User: The target is a ribosomal subunit interface protein from Staphylothermus, possibly just one domain of it, and the binder is a nanobody.

Target: MRKTRIKTLNLNLEEIKLEDLANIIEYVEEHVREYLEQVLPPKSEYDIIVKITHEGDKITLFLDIGVKAGYIDIMNYNKILGDAINEARRIFERELRKYKQVEKVSTQ

Starting nanobody: QVQLQESGGGLVQPGGSLRLSCAASGSVDDIFYMGWYRQPPGKQREWVATIFDAGNTNYADSVKGRFAISRDNAKNTVYLQMNDLKPEDTAVYYCNAKEYRSESWGQGTQVTVSS

Predicted structure:
Amino acid sequence: MRKTRIKTLNLNLEEIKLEDLANIIEYVEEHVREYLEQVLPPKSEYDIIVKITHEGDKITLFLDIGVKAGYIDIMNYNKILGDAINEARRIFERELRKYKQVEKVSTQ
Amino acid sequence: QVQLQESGGGLVQPGGSLRLSCAASGSVDDIFYMGWYRQPPGKQREWVATIFDAGNTNYADSVKGRFAISRDNAKNTVYLQMNDLKPEDTAVYYCNAKEYRSESWGQGTQVTVSS
């Protein structure tokens, strides 16, 4: 069972560096991993792919999570993945809010 | 670095209720999730409940249906409502906050369930 989320934010964060983006990727990945460890059965197999791109005034999160399905209810896995993605998105947006936005141009 | 302060422990009769509080301070914006653990006399610390950033909750089987974890974001405080308490719930209860590759613990609050 896999879920993919692409989230693009219109943010002008000219102070953000590539090192900062790499740190955010690691924060998001660890949060997703910790969430899955809490809610999945012991020794569950899963994988997490996190990518963040910054192009101009847009920052995009790509998040892809897979869990190896067992005989357990597939609907339960779908909800778990959706919840994990939502947790990841919240951390992503919270980490970005720590950076100062450029006051030079108002967003529309 | 996050500092955690528990309160609300005490002596209660079987079937009674208590509400624990955990106030977080310091770098609270770095918290991934918070939860409660407990250490019964002579036993290892065991997980009780977790509340995630979005508000989802998870519980140990032994407390499911009797305990409820909640959060007040304005106060940076997490609560554990403990109902229908049993002698086996007797333990030191610890608040926990998970951050990136680290975690913080409170000092603990004693809960004693005895007639």
């Amino acid at each position: 069972m896999r879920k993919t989320r692409i989230k693009t934010l219109n943010l002008n964060l000219e102070e953000i560096k590539l090192e900062d983006l790499a740190n955010i990727i690691e924060y998001v990945e660890e949060h997703v991993r910790e969430y899955l460890e809490q809610v999945l059965p012991p020794k569950s197999e899963y994988d997490i792919i996190v990518k963040i791109t910054h192009e101009g005034d847009k920052i995009t999160l790509f998040l892809d999570i897979g869990v190896k399905a067992g005989y357990i209810d597939i609907m339960n896995y779908n909800k778990i993945l959706g919840d994990a993605i939502n947790e990841a998105r919240r951390i992503f947006e919270r980490e970005l809010r720590k950076y100062k936005q450029v006051e030079k141009v108002s967003t529309q | 670095q996050v500092q955690l302060q528990e309160s609300g422990g005490g002596l209660v009769q079987p079937g009674g209720s208590l509400r624990l509080s955990c106030a977080a301070s310091g770098s609270v914006d770095d918290i991934f999730y918070m939860g409660w653990y407990r250490q019964p006399p002579g036993k290892q610390r065991e997980w009780v409940a977790t509340i995630f950033d979005a508000g989802n909750t998870n519980y140990a089987d032994s407390v499911k249906g009797r305990f409820a974890i909640s959060r007040d974001n304005a106060k940076n405080t997490v609560y554990l409502q403990m109902n229908d308490l049993k002698p086996e719930d007797t333990a030191v209860y610890y608040c926990n906050a998970k951050e990136y590759r680290s975690e913080s613990w409170g000092q603990g609050t004693q809960v004693t369930v005895s007639s």

Where do they meet?

Model: On a helical surface spanning target residues E26 to V39 and D83 to K98. Numbering runs sequentially along each chain, with no antibody scheme. All structures and outcomes here are model predictions, untested by experiment.

User: Each round edits the best design so far, beginning with that nanobody. What does G55->L do in CDR2?

Model: G55 only grazes target E87. The calculation disfavors the edit and gives no reliable pose. The loop may need glycine's flexibility or small size.

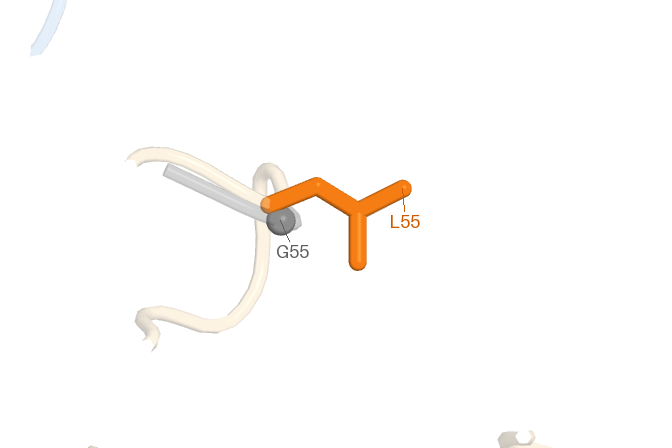
G55->L, with no target residue near enough to draw; close-ups show old side chains in gray, new ones in orange and target residues in blue. Each close-up shows one of several predicted models, with close polar atoms joined by dashes; the text counts only contacts that most of the models share.

User: What about Y33->R in CDR1?

Model: Y33 lies against target E34 and hydrogen-bonds to it. The variant ranks lower. Arginine instead meets target Y35 and forms a salt bridge with E87, while the pose shifts and binder F32 and F52 lose some packing. The new charge pair may pull the nanobody out of register.

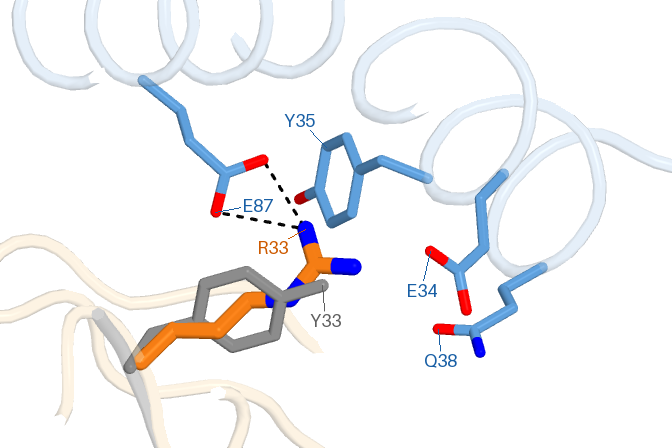
Y33->R near target E34, Y35, Q38 and E87, with the old binder laid onto the new pose.

User: And F32->Y, F52->M and Y100->F together?

Model: Binder F32 in CDR1 rests on target Y27, E30 and H31, and F52 in CDR2 on Y35, Q38 and V39. Y100 in CDR3 covers target E26, Y27 and E30, hydrogen-bonding to E26. The set is strongly disfavored. No dependable pose emerges, and no one edit can be blamed.

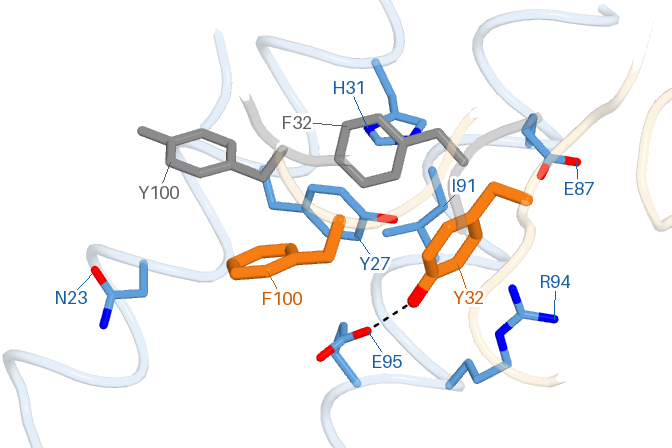
F32->Y and Y100->F, with target residues including Y27, H31 and I91.

User: How about F52->L, A54->V and Y100->W?

Model: Besides those two aromatic contacts, this involves CDR2's A54, whose backbone hydrogen-bonds to target E87. The design ranks far lower, with its placement uncertain. Lost packing or added bulk could be responsible.

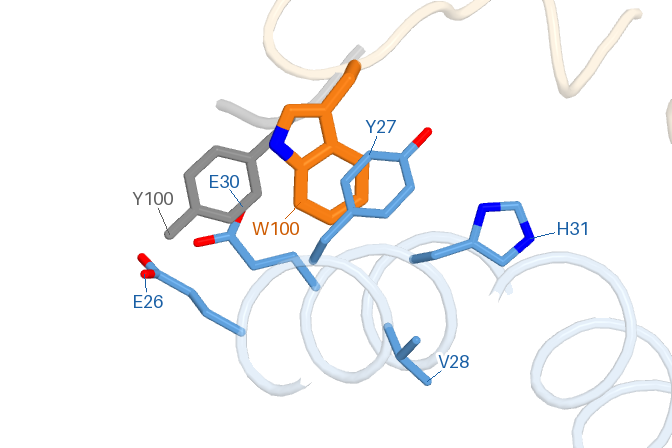
Y100->W beside target E26, Y27, E30 and H31.

User: What does F52->Y do alone?

Model: It adds a hydroxyl to the ring lying on target Y35, Q38 and V39. The calculation strongly disfavors it and finds no convincing pose. There may be neither room nor a partner for that hydroxyl.

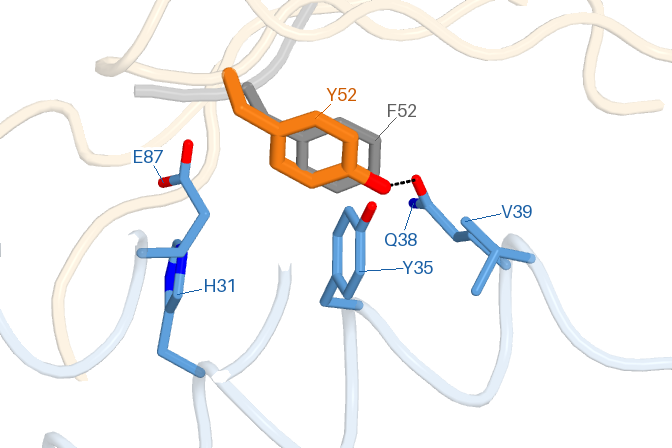
F52->Y among target H31, Y35, Q38, V39 and E87.

User: And F32->M?

Model: A flexible chain replaces the ring against target Y27, E30 and H31. This ranks far lower, without a trustworthy pose. Methionine is hydrophobic too, so shape probably matters here.

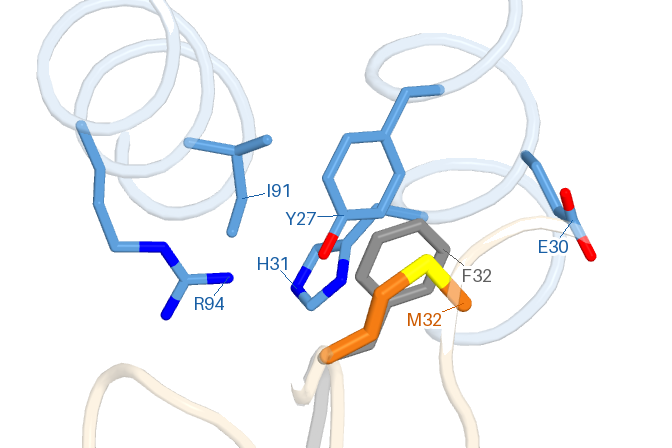
F32->M near target Y27, E30, H31, I91 and R94.

User: What about F32->Y by itself?

Model: The ring that meets target Y27, E30 and H31 gains a polar tip. That is heavily disfavored, and the pose is unresolved. The spot may not accept the extra length or polarity.

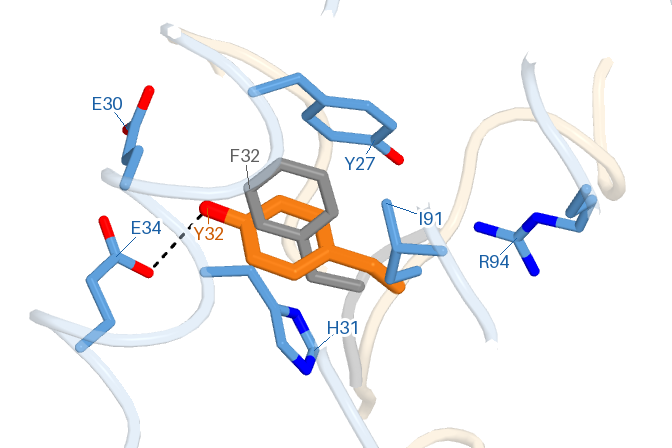
F32->Y near target Y27, E30, H31 and I91.

User: How does Y33->H fare?

Model: Y33 offers target E34 both packing and a hydrogen bond. Histidine ranks higher, giving a new best design so far. It hardly reaches E34, but binder A54 now rests on target R90. A smaller side chain may let the neighboring loop settle closer.

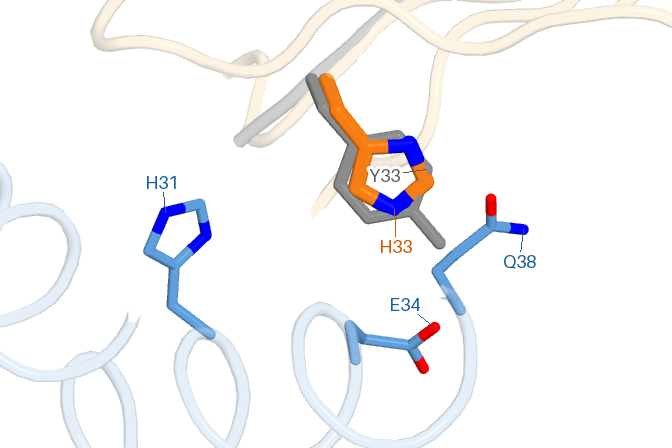
Y33->H beside target H31, E34 and Q38.

User: With H33 kept, what about D30->S, H33->A and A54->G?

Model: D30 in CDR1 forms a salt bridge with target K98, H33 skims E34, and A54 touches R90 while its backbone bonds to E87. Trimming all three is strongly disfavored and leaves no credible pose. Losing a charge pair and some packing could contribute, but the effects are inseparable.

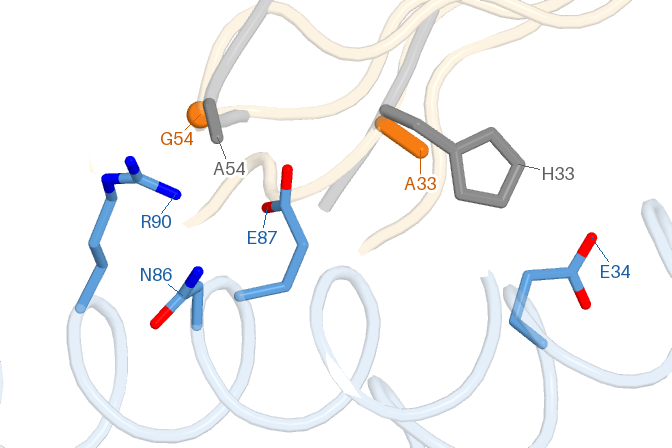
A54->G and H33->A, with target E34, N86, E87 and R90.

User: And M34->T, N56->P and Y100->F?

Model: Binder M34 has no lasting target contact. N56 in CDR2 hydrogen-bonds to target Y35 and D83, and Y100 to E26. The combination ranks lower. T34 also makes no steady contact, P56 merely leans on D83, and F100 keeps its packing without the hydrogen bond. The missing bonds or proline's rigidity may be the cost.

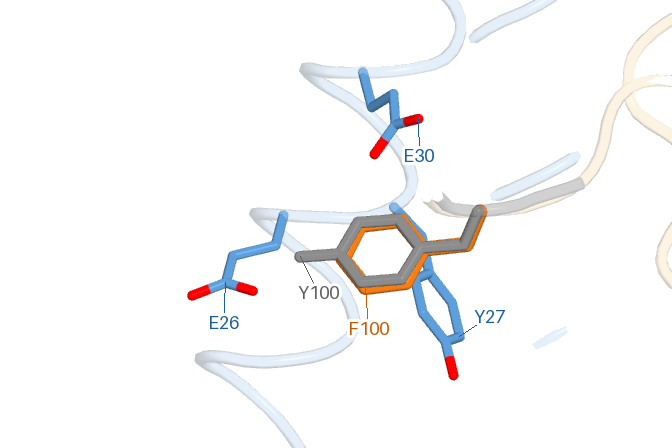
Y100->F against target E26, Y27 and E30.

User: What happens with F32->V, F52->E and Y100->L?

Model: Here these rings cover target E30 and H31, Y35 and Q38, and E26, Y27 and E30, respectively. The result ranks far lower, with no reliable placement. Putting a carboxylate near target E87 is one plausible problem among several.

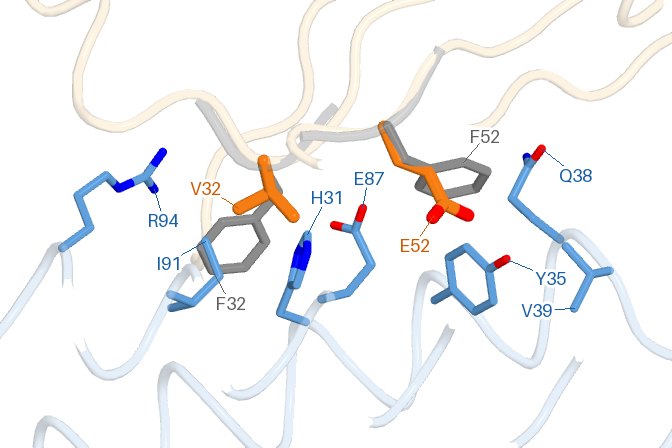
F32->V and F52->E near target H31, Y35, Q38 and E87, with the variant laid onto the earlier pose.

User: And F52->L alone?

Model: F52 is lying against target Y35 and Q38. Leucine is strongly disfavored, and the model cannot place the binder with confidence. Since tyrosine also fares badly, this position seems to need a flat, wholly nonpolar ring.

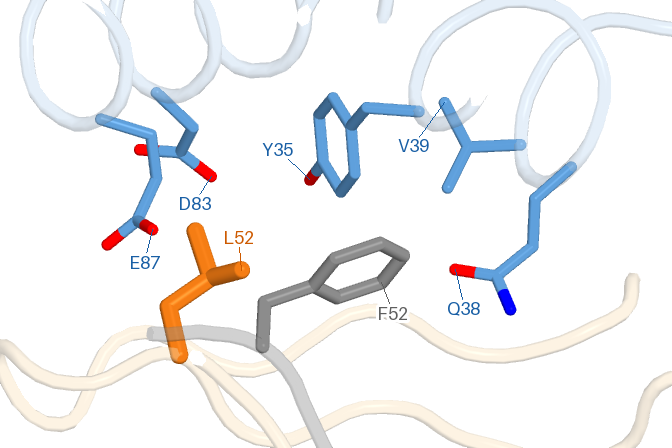
F52->L near target Y35, Q38, V39, D83 and E87.

User: What about F32->L?

Model: F32 currently contacts target E30 and H31. The edit ranks lower. Leucine touches Y27 and H31, and binder H33 gains a hydrogen bond to target E34, while binder N56 loses its bond to D83. These mixed changes don't clearly explain the drop.

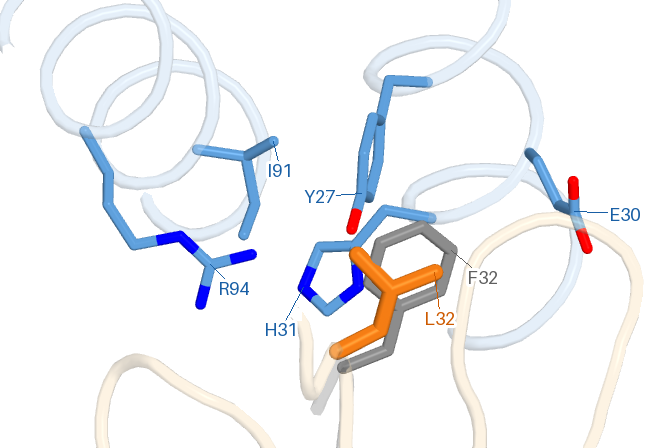
F32->L among target Y27, E30, H31, I91 and R94.

User: How do D53->L, N56->S and Y100->L do together?

Model: D53 in CDR2 forms salt bridges with target R90 and R94 and backbone bonds with E87 and R90, but its charge sits close to E87's. N56 bonds to target Y35 and D83, and Y100 covers E26, Y27 and E30. The calculation favors this set, which becomes the best design so far.

L53 keeps the backbone bond to E87 and nestles against R90, I91 and R94. S56 touches Y35 and hydrogen-bonds to E87, and L100 retains tyrosine's packing partners. Relieving charge repulsion and covering I91 and the arginines' nonpolar stems may outweigh the lost salt bridges, though no edit earns the credit alone.

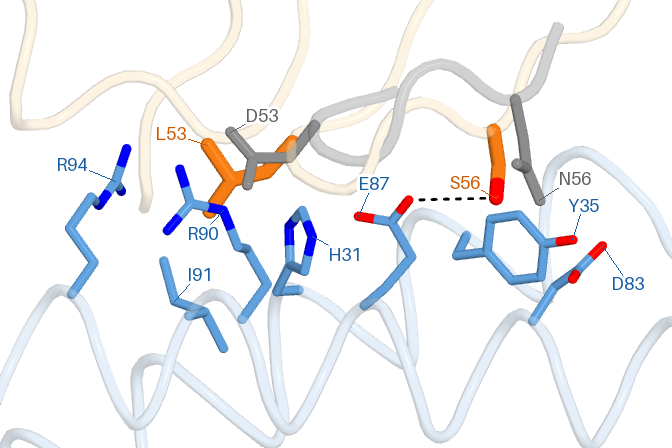
D53->L and N56->S, with target Y35, D83, E87, R90, I91 and R94.

User: Carrying those three forward, what does L53->Y do?

Model: L53 sits against target R90, I91 and R94. Tyrosine ranks far lower and yields no dependable pose. Its long, rigid ring may be too bulky there.

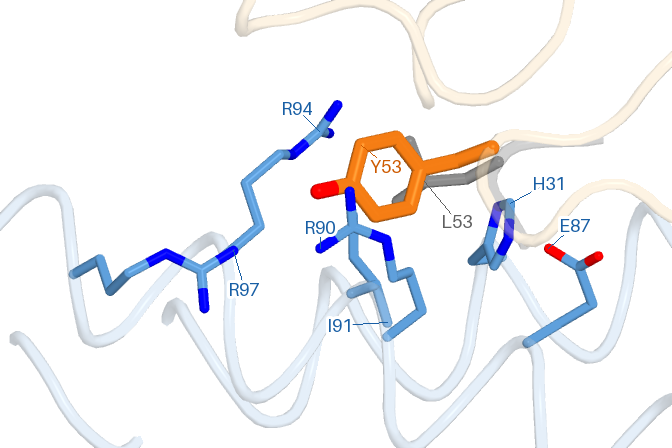
L53->Y near target E87, R90, I91 and R94, with the variant laid onto the earlier pose.

User: And R101->Y in CDR3?

Model: R101 now makes a salt bridge with target E26. The ranking is essentially unchanged, so arginine stays. Tyrosine hydrogen-bonds to E26 instead, suggesting that either polar contact serves.

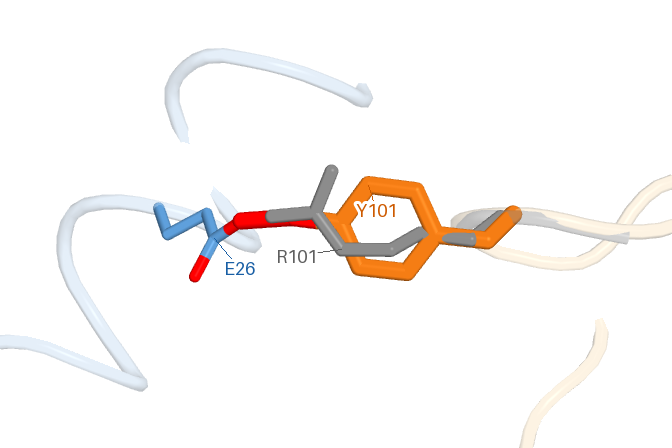
R101->Y beside target E26.

User: What does F32->L do in this background?

Model: F32 here lies on target Y27, E30 and H31. This time leucine is favored and is kept. It contacts Y27, H31 and I91, while binder F52 gains target H31 and S56 packs against E87. Binder L53 also touches I91, so the two leucines may form a shared hydrophobic patch. That could explain why the same edit ranks lower with D53 present.

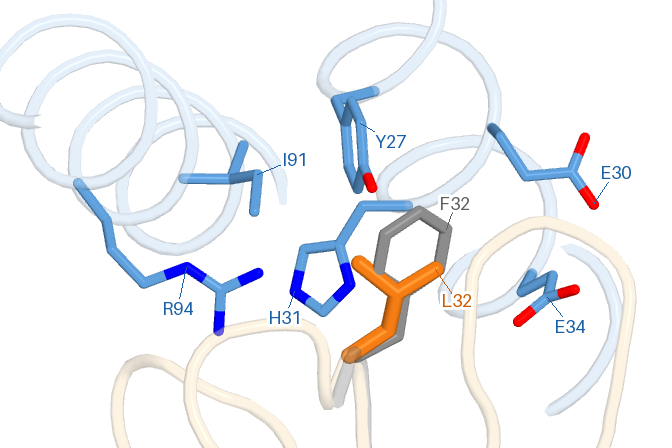
F32->L among target Y27, H31, E34, I91 and R94.

User: Which design is best overall?

Model: The one carrying F32->L, Y33->H, D53->L, N56->S and Y100->L. It ranks far higher than the start, with a moderately confident predicted interface.

Final nanobody: QVQLQESGGGLVQPGGSLRLSCAASGSVDDILHMGWYRQPPGKQREWVATIFLAGSTNYADSVKGRFAISRDNAKNTVYLQMNDLKPEDTAVYYCNAKELRSESWGQGTQVTVSS

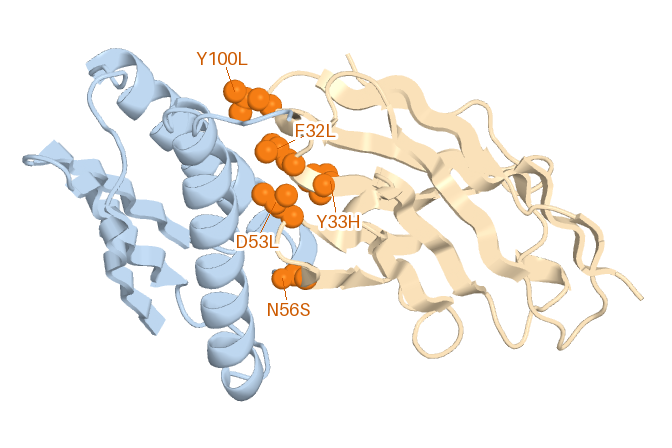
The final complex, with the target pale blue, the binder pale orange and side chains that differ from the start as orange spheres.

User: So what does this target want from a binder?

Model: The predictions favor a close-fitting hydrophobic center: phenylalanine at binder 52 against target H31, Y35 and Q38, leucine at 53 against R90, I91 and R94, and leucine at 32 against Y27, H31 and I91. That last choice is favored only once L53, S56 and L100 are present.

Around this center, the best design uses small residues at 54 to 56 to hydrogen-bond with target E87, largely through the backbone. Binder H33 and K98 engage target E34, D30 pairs with target K98, and L100 covers E26, Y27 and E30. Position 101 accepts arginine or tyrosine as a partner for target E26.

In the backgrounds tried, the predictions argue against tyrosine at binder 32, 52 or 53, methionine at 32, leucine at 52 or 55, and arginine at 33.